The binder covers a mostly helical face of its target, a response regulator from Roseobacter. Hydrophobic side chains fill the middle of this surface, with arginines, polar residues and loops around the rim.

Target sequence: MKILLVEDDLVFAHSVAEEFRSFGYSVDTVRSVSDGMSRILRVNYCLAILDVFVTDGATVSLSNFLRIRSPNIPILSITGATVFEHGDHNEAMSVDYLLRKPISPKEIVEIGSYLMGPNFPLPETCASMSPPV

Starting design, a 75-residue minibinder: GPRRTLSKQQLKDVLDFVTNFLKEELGKYLKPGSPEELALVALFDAIGAVDGTPAERRALIAEAVEAYEEFERRQ

Predicted starting complex, target first:
């Protein structure tokens, strides 16, 4: 089971990835929209975690493409920027959940696990039916 | 519930994003200014410029990705 993390803060990205790995997930971490696209074209993910903005722009291009390429995987966005208008961001970004920094890796794992739960019934894309013991 | 479907504008934005990304990626394998590179750029520019229905845009995105995946398999 593989997770895509698009985040250009290397320390934060490492902390989130290690938290997911402690539960047996494999995590690909990339720092840019371009690298995210390269990974999406080559790998089937069971969860995408996207910082809203990274070095080469907004990750909304990735979330929109994922809705076409992998329509049933959950997308969790995380923002460090101040959002002036709240719930309209979820609609505009085509994401399942939006979180605001600061946020702990444990909270991200809790929400990501919830999004990956029994509501994602594509077994070959993400085999999350048997939780770790 | 099911994920939201993309709007006509979101599909246009995705088509633009995909075609620009693939032009850059495939261009890495071609000599700058070569007839092959110019033909590739012209093809993806034409695909990105299509003023089509949402269904036509979805099909073009899928065709572009499938062509790229075929090219990658042959490398």
């Amino acid at each position: 089971m593989k997770i895509l993390l698009v985040e250009d803060d290397l320390v934060f990205a490492h902390s989130v990835a290690e938290e997911f790995r402690s539960f047996g997930y494999s995590v690909d971490t990339v720092r840019s929209v371009s690298d995210g696209m390269s990974r999406i074209l080559r790998v089937n993910y069971c969860l995408a975690i996207l910082d809203v903005f990274v070095t080469d722009g907004a990750t909304v291009s990735l979330s929109n493409f994922l809705r076409i390429r992998s329509p049933n995987i959950p997308i969790l966005s995380i923002t460090g920027a101040t959002v002036f208008e709240h719930g309209d961001h979820n609609e505009a970004m085509s994401v399942d959940y939006l979180l605001r920094k600061p946020i702990s890796p444990k909270e991200i794992v809790e929400i990501g696990s919830y999004l990956m739960g029994p509501n994602f019934p594509l077994p070959e894309t993400c085999a999350s039916m048997s939780p770790p013991v | 519930g099911p994920r939201r479907t993309l709007s006509k504008q979101q599909l246009k934005d995705v088509l633009d994003f995909v075609t620009n990304f693939l032009k850059e990626e495939l261009g890495k394998y071609l000599k700058p200014g070569s007839p092959e590179e110019l033909a590739l750029v012209a093809l993806f520019d034409a695909i990105g410029a299509v003023d089509g229905t949402p269904a036509e845009r979805r099909a073009l995105i899928a065709e572009a990705v499938e062509a790229y995946e075929e090219f990658e398999r042959r490398q």

The binder meets this face with its N-terminal loop and helices 1 and 3. Each step makes one or more substitutions in the baseline, the best binder so far, and is compared with it. All structures and shifts in binding described here come from computation, and none has been checked by experiment.

## Step 1: Two glutamates

What does Glu25Lys/Glu69Gln do? It ranks far worse than the starting design, which remains the baseline. Binder Glu25 in helix 1 only grazes target Ser38, while Glu69 in helix 3 forms a salt bridge with target Arg69. The variant has no reliable placement on the target. Losing the bridge may matter, but the two substitutions cannot be separated.

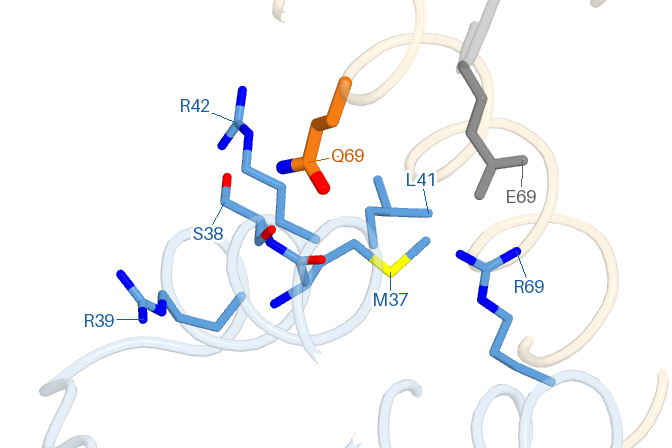
Glu69Gln overlaid on the baseline pose, with the old side chain gray, the new one orange and target residues, including Arg42 and Arg69, blue. Dashes in these pictures mark polar contacts in a single prediction; the text follows the consensus of the predictions, so the two can differ.

## Step 2: Positions 14 and 17

How does Val14Glu/Phe17Pro fare in helix 1? The predicted effect is negative. Binder Val14 rests against target Asn64, Phe65 and Ile68, and binder Phe17 against target Val33, Met37, Ser61 and Leu62. The variant sits differently: Glu14 meets target Val60 and Ser61 and makes a backbone hydrogen bond to Asn64, while binder Pro17 keeps only target Ser61. Lost hydrophobic packing and proline's tendency to disrupt helices could both contribute.

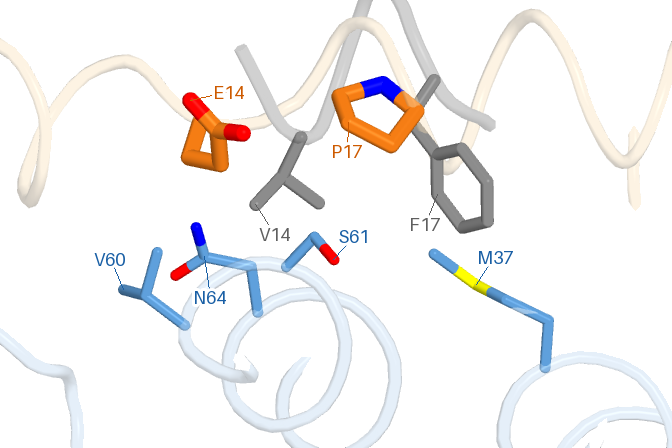
Val14Glu/Phe17Pro near target Met37, Val60, Ser61 and Asn64, with the old binder overlaid on the new pose.

## Step 3: Two isoleucines

What follows from Val14Ile/Arg58Ile? The pair is expected to reduce affinity sharply, and no convincing complex emerges. Isoleucine adds a carbon where binder Val14 already meets target Phe65 and Ile68, so crowding is plausible. Binder Arg58 in helix 3 only brushes target Ile68, but its replacement may contribute too.

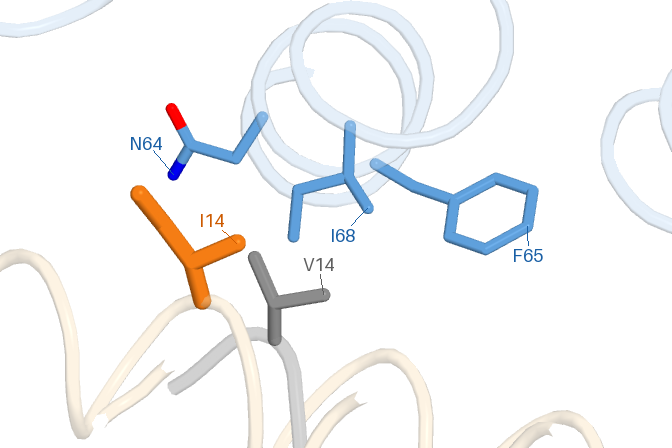
Val14Ile on the baseline pose, beside target Asn64, Phe65 and Ile68.

## Step 4: Position 22

Does Leu22Trp help or hinder? It is predicted to destabilize the complex greatly. Binder Leu22 in helix 1 hardly reaches target Leu41, yet with tryptophan the binding arrangement becomes uncertain. That faint contact does not explain so large an effect.

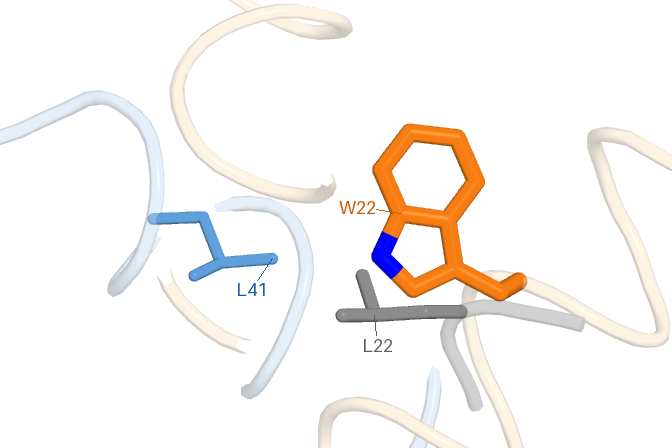
Leu22Trp on the baseline pose, beside target Leu41.

## Step 5: Position 18

What happens with Val18Gly? The design ranks far worse. Binder Val18 in helix 1 lies against the ring of target Phe65, and the glycine variant finds no dependable fit. Glycine removes the side chain and makes helices more flexible, either of which could account for the result.

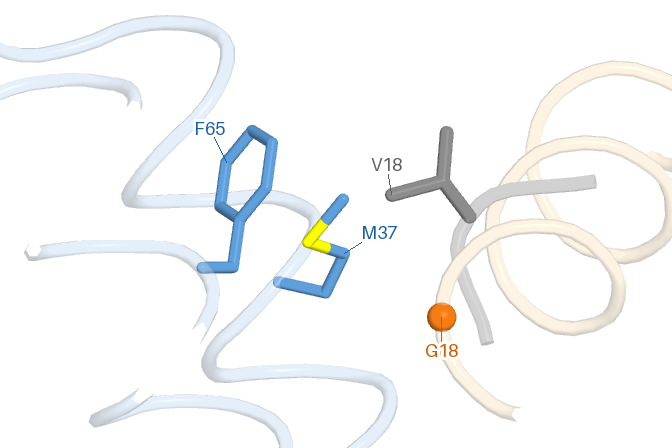
Val18Gly on the baseline pose, beside target Met37 and Phe65.

## Step 6: Position 10

How does Gln10Asn compare? It ranks worse. Binder Gln10 in helix 1 hydrogen-bonds to target Ser94, whereas Asn10 merely grazes target Ala92. Asparagine carries the same amide on a chain one carbon shorter, probably leaving the serine out of reach.

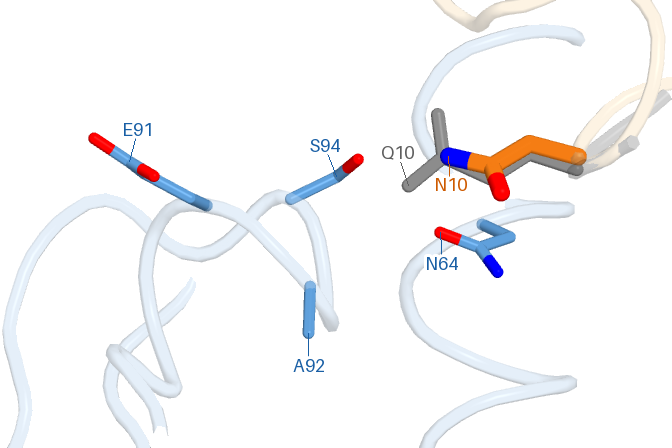
Gln10Asn with target Asn64, Glu91, Ala92 and Ser94.

## Step 7: A ring at position 14

What is the effect of Val14Tyr? The predicted effect is strongly negative. The compact binder valine nestles against target Asn64, Phe65 and Ile68, while the tyrosine variant cannot be placed with confidence. Limited room here would fit both this result and the earlier pairs containing glutamate or isoleucine.

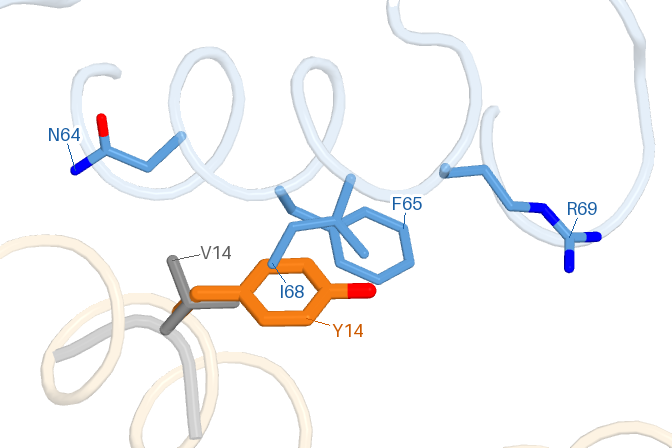
Val14Tyr on the baseline pose, beside target Asn64, Phe65, Ile68 and Arg69.

## Step 8: Position 4

What does Arg4Phe do in the N-terminal loop? It is expected to enhance affinity, and it joins the baseline. Binder Arg4 leans on target Glu91 and hydrogen-bonds to the backbone of Asn90 and Glu91. Phe4 instead lies against target Arg67, Ser94, Val95 and Asp96, and binder Arg3 gains contact with target Asn72. The ring probably covers this patch well, and removing a positive charge near target Arg67 may also help.

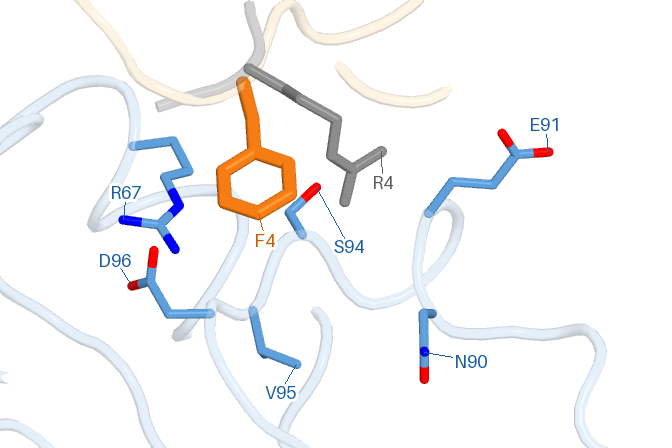
Arg4Phe with target Arg67, Asn90, Glu91, Ser94, Val95 and Asp96.

## Step 9: Leucine at position 10

Where does Gln10Leu rank? It ranks far worse, with no trustworthy binding geometry. In this baseline, binder Gln10 only skims target Asn64, Glu91, Ala92 and Ser94. These largely polar surroundings may suit an amide better than a hydrocarbon, although such light contacts leave the size of the drop unexplained.

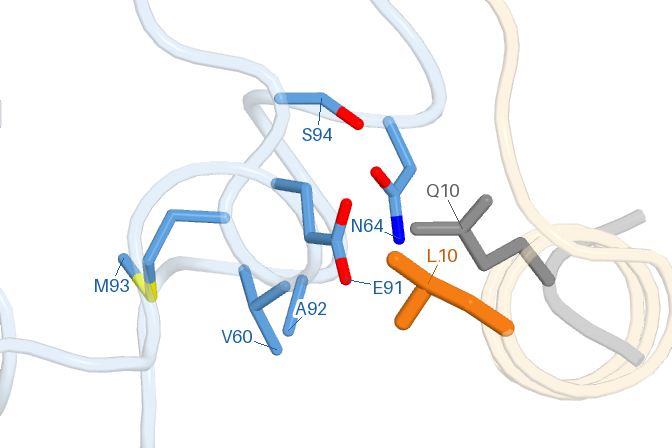
Gln10Leu on the baseline pose, near target Asn64, Glu91, Ala92 and Ser94.

## Step 10: Positions 18 and 21

How does the complex respond to Val18Leu/Phe21Lys? The pair is predicted to destabilize it severely, leaving the binder's position unresolved. Binder Val18 contacts target Phe65, and Phe21, a helical turn along, covers target Ser34, Met37, Ser38 and Leu41. Lysine would bring charge to a partly oily patch while leucine reshapes the neighboring contact, so either could be responsible.

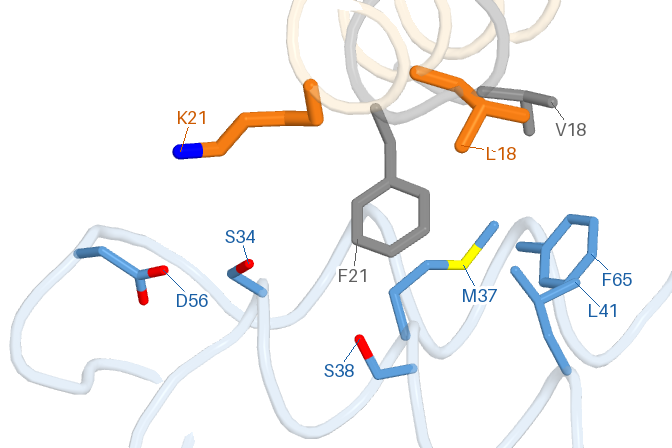
Val18Leu/Phe21Lys on the baseline pose, near target Met37, Leu41 and Phe65.

## Step 11: Positions 11 and 14

What comes of Leu11Ile/Val14Ile in helix 1? Affinity is expected to fall steeply. Binder Leu11 and Val14 both press on target Ile68, and the variant yields no credible arrangement. Both substitutions stay hydrophobic, which suggests that shape matters here. Val14Ile is shared with step 3, but neither step isolates it.

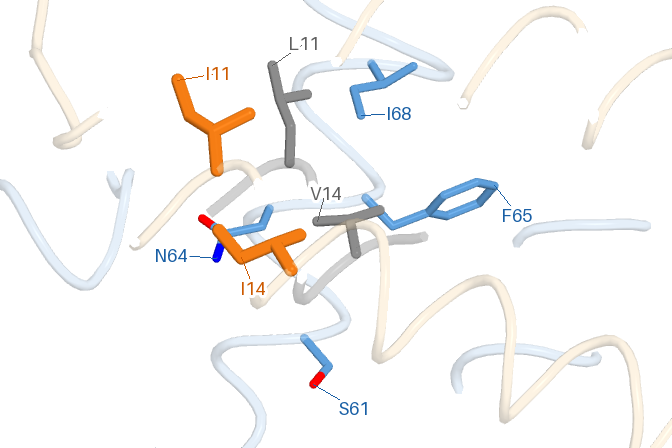
Leu11Ile/Val14Ile on the baseline pose, near target Asn64, Phe65 and Ile68.

## Step 12: Positions 21 and 61

How does Phe21Arg/Ile61Trp fare? Its predicted effect is strongly negative, and the binder has no clear seat. Binder Phe21 covers target Met37 and Leu41, while Ile61 in helix 3 meets target Phe65 and Ile68. Charge at the first site, bulk at the second, or both may upset this hydrophobic packing.

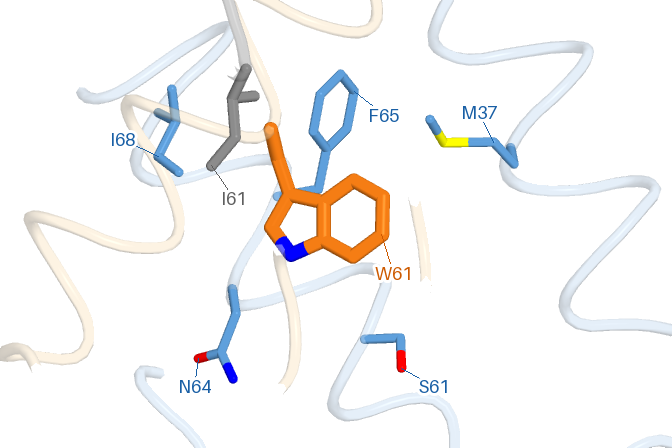
Ile61Trp on the baseline pose, near target Asn64, Phe65 and Ile68.

## Step 13: Two phenylalanines

What happens with Phe17Arg/Phe21Ile? This variant ranks far worse. The two binder rings share target Met37, with Phe17 extending to target Val33 and Leu62, and Phe21 to target Leu41. With both replaced, no reliable complex is modelled. A charged chain and a smaller branched one probably cover this surface poorly, though their separate effects are unknown.

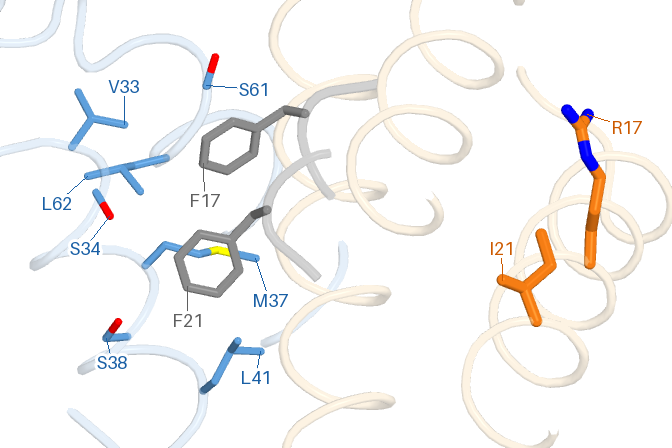
Phe17Arg/Phe21Ile on the baseline pose, near target Val33, Met37, Leu41 and Leu62.

## Step 14: Positions 21 and 68

What follows from Phe21Tyr/Tyr68Trp? The pair is predicted to stabilize the complex, and both substitutions are carried forward. Binder Tyr21 keeps the packing against target Ser34, Met37 and Leu41, and now hydrogen-bonds to the backbone of Ser38. In helix 3, binder Tyr68 rests on target Leu41 and hydrogen-bonds to Arg42, whereas Trp68 only brushes them.

Elsewhere, binder Val18 gains contact with target Met37, and binder Arg3 loses its packing against target Asn72. The new hydrogen bond is a plausible source of the gain, but neither substitution can be credited alone.

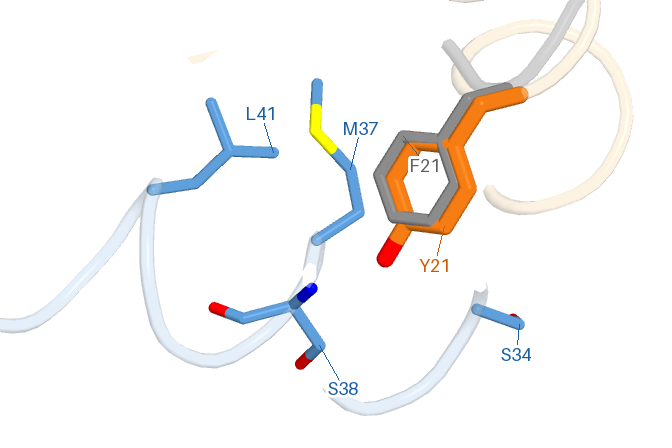
Phe21Tyr with target Ser34, Met37, Ser38 and Leu41.

## Step 15: Position 17

Does Phe17Gln help or hinder? It is expected to reduce affinity greatly. Binder Phe17 spans target Val33, Met37, Ser61 and Leu62, and the glutamine variant has no dependable placement. A flexible polar amide seems a poor match for this mostly hydrophobic patch, consistent with the pairs that put proline or arginine here.

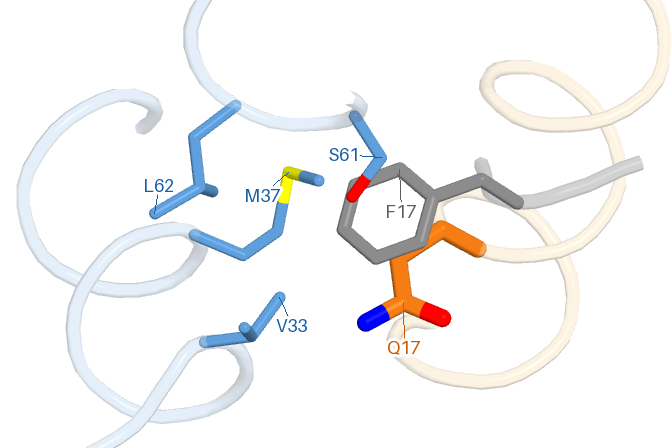
Phe17Gln with target Val33, Met37, Ser61 and Leu62.

## Step 16: Position 6

What does Leu6Glu do in the N-terminal loop? It ranks far worse. Binder Leu6 lies against target Asn64 and Ile68, while Glu6 scarcely reaches target Arg67 despite their opposite charges. Binder Phe4 also loses contact with target Val95 and Asp96, suggesting that leucine helps hold the loop in place.

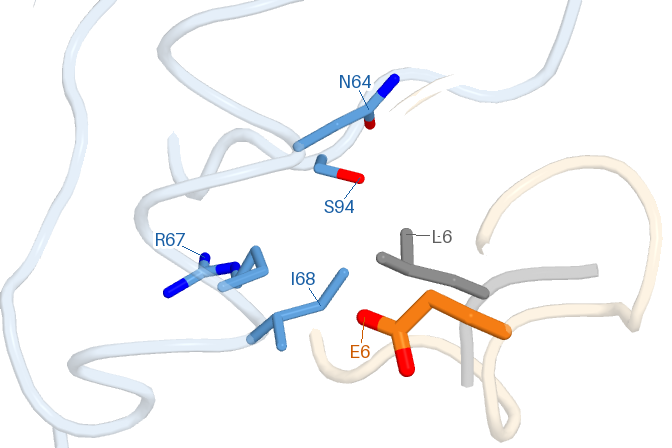
Leu6Glu with target Asn64, Arg67, Ile68 and Ser94.

## Step 17: Tryptophan at position 4

How does Phe4Trp compare? The predicted effect is about neutral, so the baseline keeps Phe4. Both binder rings contact target Arg67, Ser94 and Val95, but tryptophan gives up target Asp96 and picks up Asn90 and Glu91. The site appears to have room for a larger ring without rewarding it.

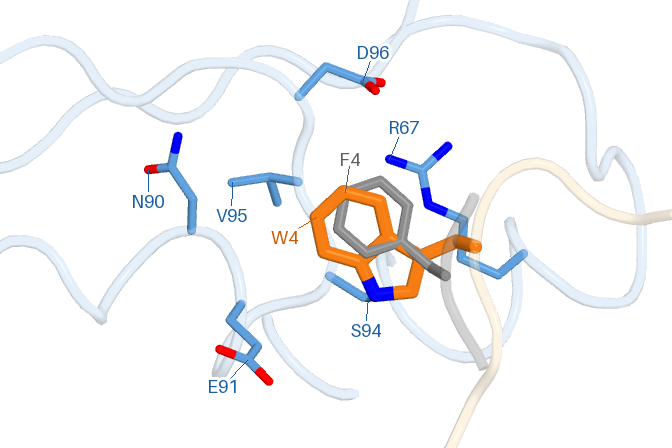
Phe4Trp with target Arg67, Asn90, Glu91, Ser94, Val95 and Asp96.

## Step 18: Positions 4 and 44

What comes of Phe4His/Phe44Tyr? The pair is predicted to destabilize the complex markedly, and no convincing fit appears. Histidine is smaller and more polar than binder Phe4 and may cover target Arg67 and Val95 less well. Binder Phe44 in helix 2 has no lasting contact with the target, but its substitution could affect the binder's fold, so the cause stays open.

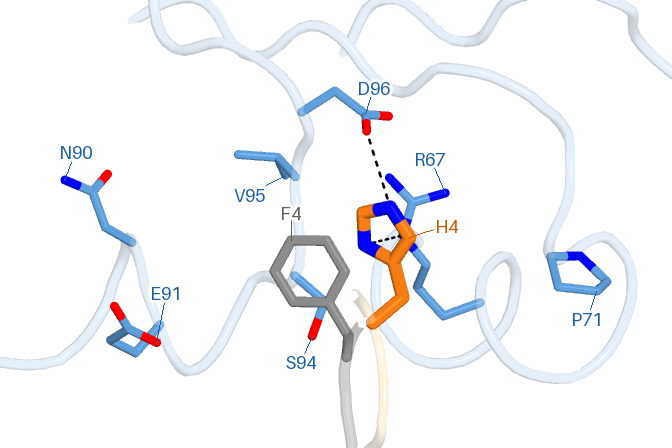
Phe4His on the baseline pose, near target Arg67, Ser94, Val95 and Asp96.

## Step 19: Tyrosine and serine

Where does Val18Tyr/Tyr21Ser rank? It ranks far worse, with the binding geometry uncertain. Binder Val18 sits against target Met37 and Phe65, where tyrosine may be too bulky. Serine is probably too short to replace binder Tyr21 across target Ser34, Met37, Ser38 and Leu41. Either substitution could drive the loss.

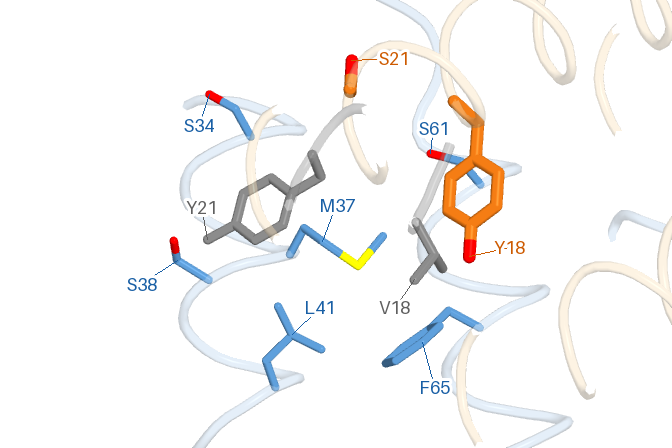
Val18Tyr/Tyr21Ser on the baseline pose, near target Met37, Ser38, Leu41 and Phe65.

## The best design

The best design overall is the one from step 14. It carries Arg4Phe/Phe21Tyr/Tyr68Trp, ranks far better than the start and has a confidently predicted interface.

Final sequence: GPRFTLSKQQLKDVLDFVTNYLKEELGKYLKPGSPEELALVALFDAIGAVDGTPAERRALIAEAVEAWEEFERRQ

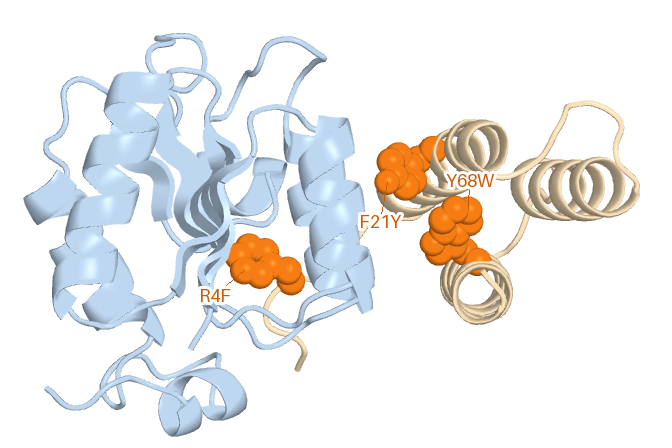
The whole final complex, with the target pale blue, the binder pale orange and the side chains of Arg4Phe/Phe21Tyr/Tyr68Trp as orange spheres.

## What this target wants

The predictions favor a closely fitted hydrophobic face on binder helix 1: leucine at 11, compact valines at 14 and 18, phenylalanine at 17 and an aromatic ring at 21. Together these cover the target from Val33, Met37 and Leu41 across to Phe65 and Ile68. Tyrosine at 21 adds a hydrogen bond to the target backbone, though its predicted benefit is seen only alongside binder Trp68.

In the binder's N-terminal loop, they favor phenylalanine or tryptophan at 4 and leucine at 6. Nearby, glutamine at 10 ranks above asparagine or leucine. Helix 3 completes the modelled interface, with binder Ile61 and Val65 against target Phe65, and binder Glu69 and Glu72 forming salt bridges to target Arg69 and Arg42, respectively. None of these helix 3 positions is tested alone.

The predictions argue against charged or strongly polar side chains at the binder's hydrophobic contacts, glycine at 18 and added bulk at 14 or 22. Even conservative hydrophobic substitutions in helix 1 deserve caution, because this surface appears to select for shape as well as chemistry.